Student: The target is the putative pterin-4-alpha-carbinolamine dehydratase from Colwellia psychrerythraea.

Target sequence: MTVQSNNKLASQVCEACHVDAPKVSDEELKELIGLIPDWVPQVRDNVMMLEREYKFKNYKLAWAFANKVSELAESEFHHPSILLEWGKVTVTWWTHSIGGLHKNDFICAAKTDQLGD

Starting nanobody, numbered sequentially: QVQLVESGGGSVQAGGSLRLSCAASGNTSSIKTMGWFRQAPGKEREGVAALSIKYGIKYYADSVKGRFTVSLDNAKNTVYLQMNSLKPEDTALYYCAAVDEDLFTTILEPEKYDYWGQGTQVTVSA

The two are predicted to dock like this:
């Protein structure tokens, strides 16, 4: 029997995020980051994002994973940046409408982790 | 205790560049966040640029974004602020600051920092 904090986030459903929704607080960030330890917070142009690199034996396997991430994004109506390279996929989640991180980004990061099982 | 020593301040003409350095010494292994702050006469101290050591997150005040770059040399325990395209409104006393906490959205808030340097003056003439 395995209970993981990642699974708890991954079982949640992304919610609509209005343009004036607050970004997660520093206290929330510390807690939520701990639930997805393989993801690295990044900042580009003062926009905080969550990023993870996934490695694969070849392009075909990486491509298949990138497609799974795209399907997840459509089902949640929340979309990441996906960089597909030979043997590597880099996935970056953030919430465009607020220019930063919302709980949805952590939920989607956790669901992305489950795609690599 | 942590000591922070700034250097590199001075006078330049508008459009010029300066590079500030902040050397950290003492019990530096606990430091998680470092930043640059400034205070012009008659104004409150404001965040300029800051950096998370663990995550490499860098934040910039809107007024300096695209012109200033913060960086860290871990081998020297030194944080730098490269200031390009300087303007007269950049004239201020510049402070280095550090804290034993990871900061994210509050990383440019001066009240979150525990250790402070003495400051180095930057003067930009028209």
């Amino acid at each position: 029997m395995t209970v993981q904090s990642n699974n708890k986030l991954a079982s949640q459903v992304c919610e609509a995020c209005h343009v004036d929704a607050p970004k997660v607080s520093d206290e929330e960030l510390k807690e939520l980051i701990g639930l997805i330890p393989d993801w690295v917070p990044q900042v580009r142009d003062n926009v905080m994002m969550l990023e993870r690199e996934y490695k694969f034996k070849n392009y075909k396997l990486a491509w298949a994973f990138a497609n799974k991430v795209s399907e997840l994004a459509e089902s949640e109506f929340h979309h990441p940046s996906i960089l597909l390279e030979w043997g590597k996929v880099t996935v970056t989640w953030w919430t465009h409408s607020i220019g930063g991180l919302h709980k949805n980004d952590f939920i989607c990061a956790a669901k992305t982790d489950q795609l690599g099982d | 205790q942590v000591q922070l020593v700034e250097s590199g301040g001075g006078s330049v003409q508008a459009g010029g560049s300066l590079r500030l350095s902040c050397a950290a010494s003492g019990n530096t292994s606990s430091i998680k966040t470092m930043g640059w702050f400034r205070q012009a006469p008659g104004k409150e101290r404001e965040g300029v640029a800051a950096l998370s050591i663990k995550y490499g997150i860098k934040y910039y005040a809107d007024s300096v974004k695209g012109r200033f770059t913060v960086s860290l040399d871990n081998a020297k325990n030194t944080v730098y602020l490269q200031m390009n395209s300087l303007k007269p409104e950049d004239t201020a006393l510049y402070y280095c600051a550090a804290v034993d906490e990871d900061l994210f959205t509050t990383i440019l808030e001066p009240e979150k920092y525990d250790y402070w340097g003495q400051g180095t003056q930057v003067t930009v003439s028209a």

Tutor: Every structure and binding effect here is a computed estimate, untested by experiment.

Student: What does Y55N do in the binder's CDR2?

Tutor: It scores far below the starting design, our reference. Y55 rests against the target's P41, and with asparagine the model cannot place the binder reliably. Aromatic rings stack well on proline, so a small polar amide is probably a poor substitute.

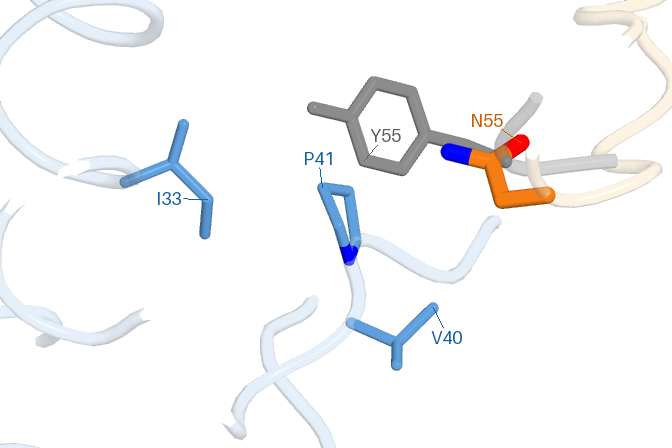
Y55N near target I33, V40 and P41, with the old side chain gray, the new one orange and target residues blue. Throughout, dashed lines are the polar contacts of just the one model drawn; only those that persist from model to model count as bonds in the text.

Student: And T105S, in CDR3?

Tutor: It scores level with the reference, which stays. Serine keeps threonine's backbone and side-chain hydrogen bonds to target D26, suggesting that the methyl group adds little. Binder D102 also gains a backbone hydrogen bond to target K30, with no net benefit.

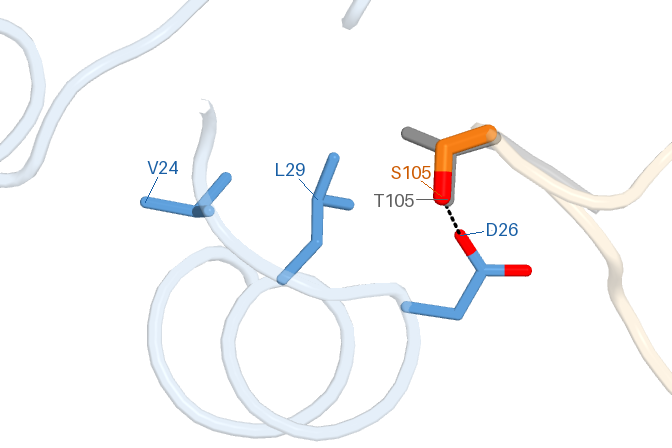
T105S with target V24, D26 and L29.

Student: What about T105K+T106F?

Tutor: The pair is predicted to bind much more weakly. Both binder threonines hydrogen-bond to target D26, and the swaps replace their hydroxyls with bulkier groups. No dependable pose emerges, and I cannot separate the effects of the two swaps.

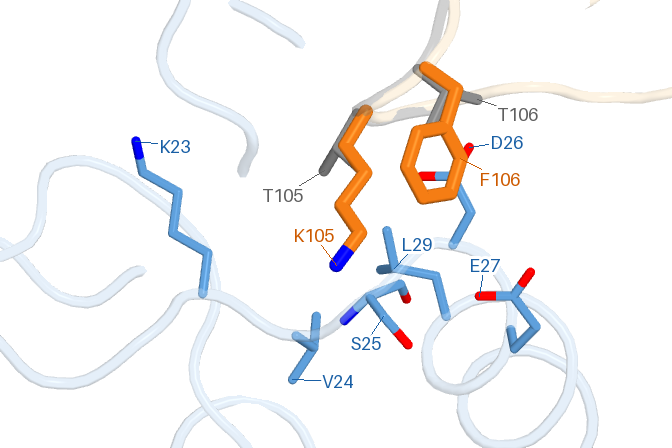
T105K+T106F laid onto the earlier design's pose, with target K23, V24, S25, D26, E27 and L29.

Student: How does I57P fare in CDR2?

Tutor: It underperforms in silico. I57 lies against target P41 and V43, while the proline design has no well-defined placement. Proline has less reach, restricts the backbone and lacks an amide hydrogen, any of which could disturb this contact.

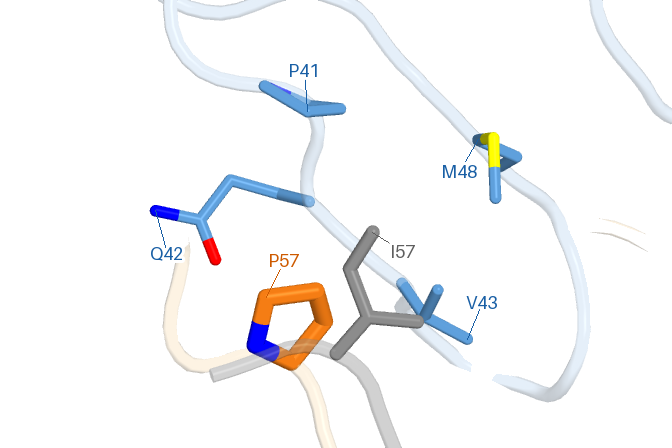
I57P with target P41, Q42, V43 and M48.

Student: What happens with T106S?

Tutor: Predicted binding is essentially unchanged, so we keep the reference. Serine gives up some nonpolar contact with target D26 but retains the backbone and side-chain hydrogen bonds. The hydroxyl seems to matter more than the methyl.

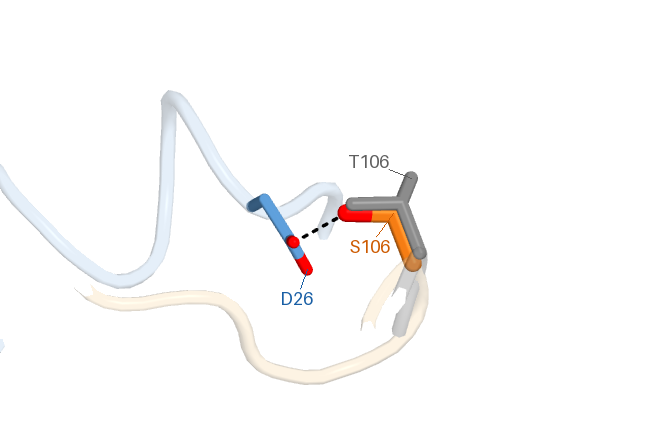
T106S with target D26.

Student: And K58L, in CDR2?

Tutor: It scores about the same and is not carried forward. Lysine and leucine alike only graze target V43, so the added hydrophobicity has little surface to work on. A new hydrogen bond from binder D62 to target N46 brings no evident gain.

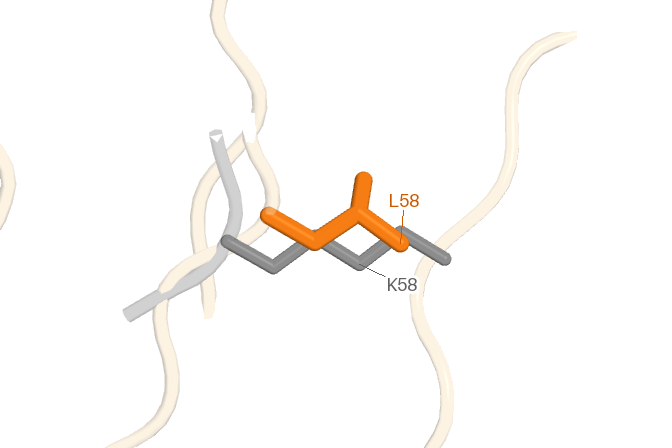
K58L, with no target residue close enough to be drawn.

Student: What comes of Y55R+D102S?

Tutor: By the model, this design is far less likely to bind. The binder loses the ring that meets target P41 and a CDR3 carboxylate at the edge of target K30, and its pose becomes uncertain. Either loss could be responsible.

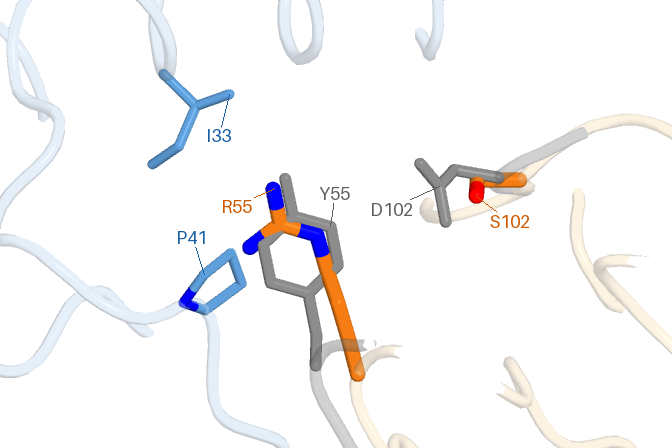
Y55R+D102S with target I33 and P41.

Student: How about T106Y?

Tutor: It scores below the reference. T106 holds a short hydroxyl against target D26, whereas the tyrosine design yields no trustworthy pose. Tyrosine has a hydroxyl too, but at the far end of a ring, probably too distant to do the job that threonine and serine share.

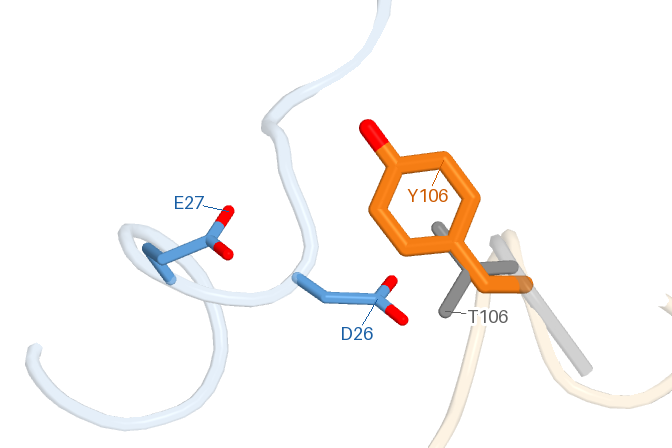
T106Y with target D26 and E27.

Student: What does D102K do?

Tutor: It is predicted to destabilize the complex greatly. Binder D102 only brushes target K30, and the lysine design cannot be placed with confidence. Such light contact does not explain so large a drop. Losing a negative charge near K30 and adding a positive one may contribute, or the aspartate may help shape CDR3.

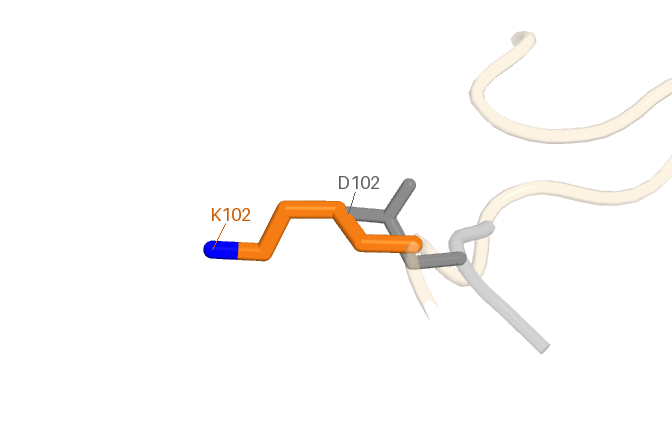
D102K, with no target residue close enough to be drawn.

Student: And I57T?

Tutor: It outperforms the reference in silico and takes its place. Isoleucine offered only nonpolar contact with target P41 and V43. Threonine hydrogen-bonds to the backbone of P41 and lies against Q42. It is branched like isoleucine, but its hydroxyl can pair with the exposed backbone of this target strand, which plausibly explains the gain.

Elsewhere, binder F104 reaches P41, and framework residues D62 and K65 hydrogen-bond to target N46, while binder Y60 loses its backbone bond to that residue.

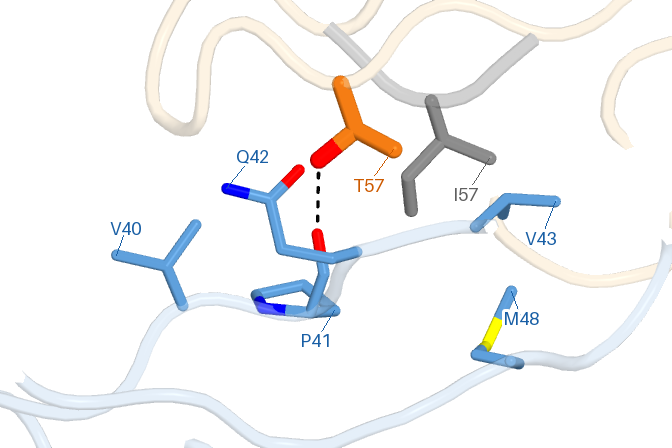
I57T with target V40, P41, Q42, V43 and M48.

Student: What is the result of T105Y?

Tutor: It is predicted to bind much more tightly, and becomes the reference, with T57 retained. Tyrosine gives up threonine's side-chain hydrogen bond to target D26 but keeps the backbone one. Its ring settles against target K23, L29 and M48, and it hydrogen-bonds to the backbone of target L101. It appears to fill a largely nonpolar recess that threonine and serine leave vacant, with a polar partner for its tip.

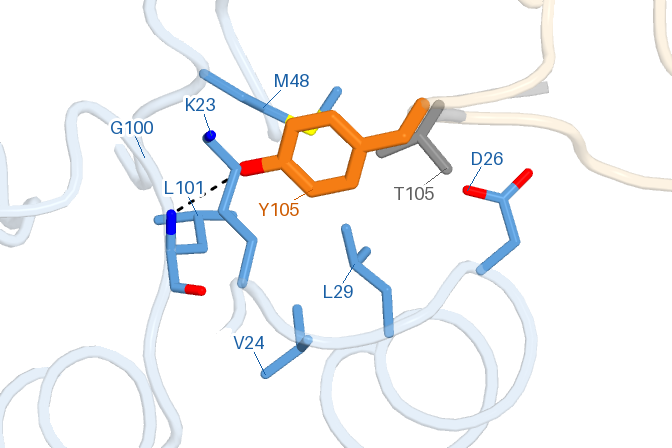
T105Y with target K23, V24, D26, L29, M48, G100 and L101.

Student: What about Y55E+Y105W?

Tutor: Together they score far below the reference, and no reliable pose remains. Binder Y55 by now touches target I33, V40 and P41, a nonpolar patch ill suited to glutamate's charge. Tryptophan is larger than Y105 and lacks its hydroxyl, so it may fit poorly. Since the swaps come together, though, tryptophan itself remains unjudged.

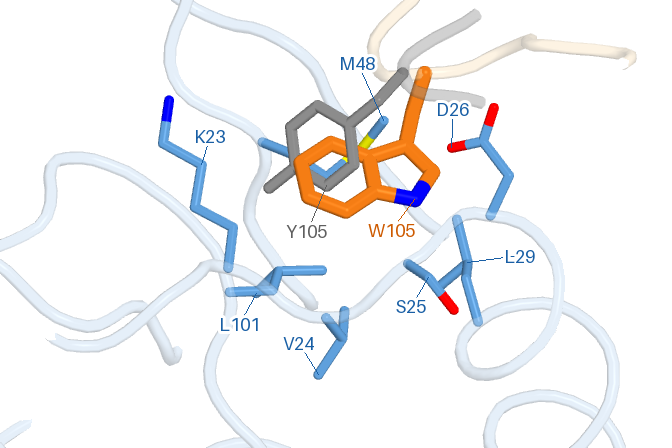
Y105W with target K23, V24, S25, D26, L29, M48 and L101.

Student: How does S52L+Y59F fare in CDR2?

Tutor: The pair is predicted to stabilize the complex, and both swaps join the reference. S52 had no consistent contact with the target, and leucine just reaches target P41. F59 covers target V43 and M48 as tyrosine did. A more hydrophobic face may suit these nonpolar residues, but the contacts change little, and neither swap can take the credit alone.

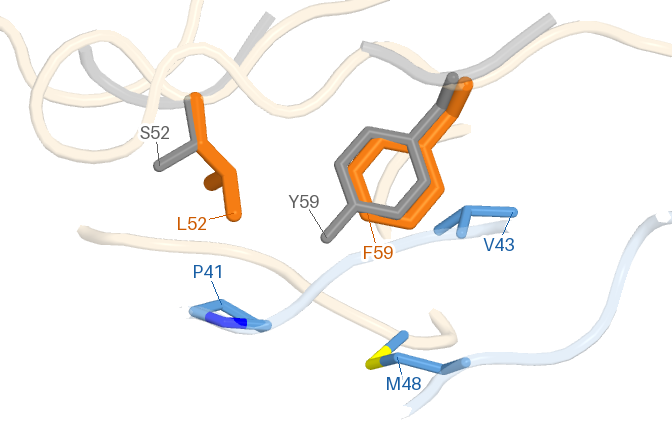
S52L+Y59F with target P41, V43 and M48.

Student: And Y105V?

Tutor: It underperforms by a wide margin in silico. Valine keeps the backbone hydrogen bond to target D26 but loses the contacts with target K23, L29 and M48 and the bond to L101. A small hydrophobic side chain apparently lacks the reach this site rewards.

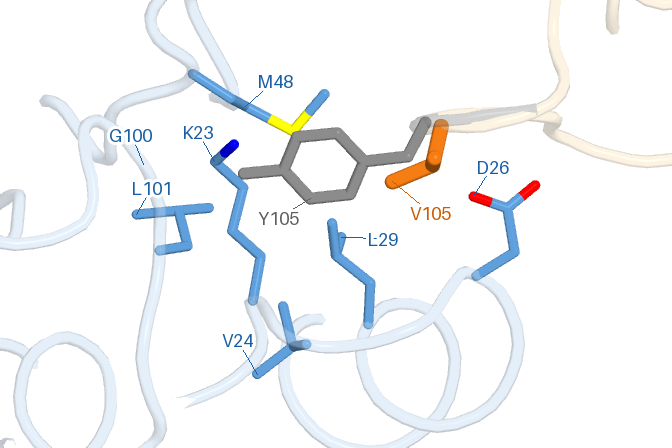
Y105V with target K23, V24, D26, L29, M48, G100 and L101.

Student: What does T57G do?

Tutor: The model makes it much less likely to bind. T57 hydrogen-bonds to the backbone of target P41 and by now touches P41, Q42 and V43. Glycine only skims V40 and P41, and binder Y55 shifts from target V40 to I33. Removing the side chain probably costs both the polar anchor and the close fit.

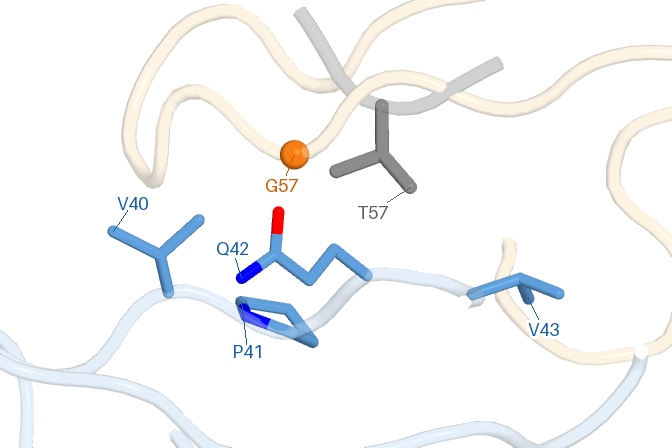
T57G with target V40, P41, Q42 and V43.

Student: Which design comes out best overall?

Tutor: The one carrying S52L+I57T+Y59F+T105Y. It scores far above the start, and its interface is modelled with confidence.

Final sequence: QVQLVESGGGSVQAGGSLRLSCAASGNTSSIKTMGWFRQAPGKEREGVAALLIKYGTKFYADSVKGRFTVSLDNAKNTVYLQMNSLKPEDTALYYCAAVDEDLFYTILEPEKYDYWGQGTQVTVSA

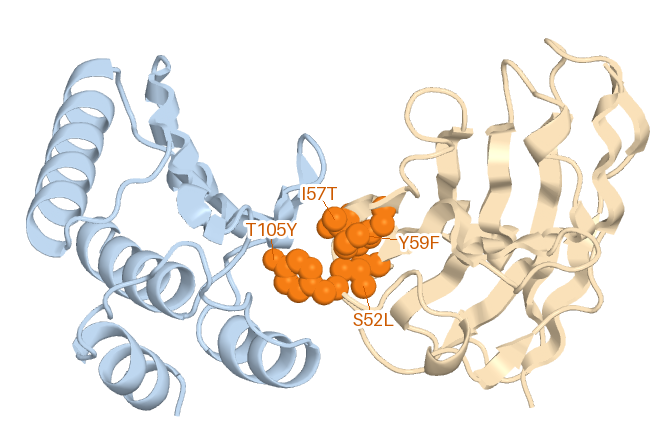
The whole final complex, with the target pale blue, the binder pale orange and side chains that differ from the start as orange spheres.

Student: So what does this target want from a binder?

Tutor: The predictions favor two gripping regions. In CDR3, tyrosine at 105 spans target K23, L29 and M48 and bonds to the backbone of L101. A small hydroxyl side chain at 106, threonine or serine, engages target D26, as does the binder backbone from 104 to 106. Binder F104 lies among target D26, L29, K30, P41 and M48, and binder E101 forms a salt bridge with K30, though neither is varied here.

In CDR2, they favor tyrosine at 55 over target V40 and P41, threonine at 57 bonded to the P41 backbone, and an aromatic ring at 59 over V43 and M48, with F59 and L52 supported only as a pair. Framework D62 and K65 add hydrogen bonds to target N46, while position 58 accepts lysine or leucine.

They argue against asparagine at 55, proline or glycine at 57, lysine at 102, a small side chain in place of Y105 and a bulky ring at 106. Charged residues at 55 also look unpromising, although they appear only alongside other swaps.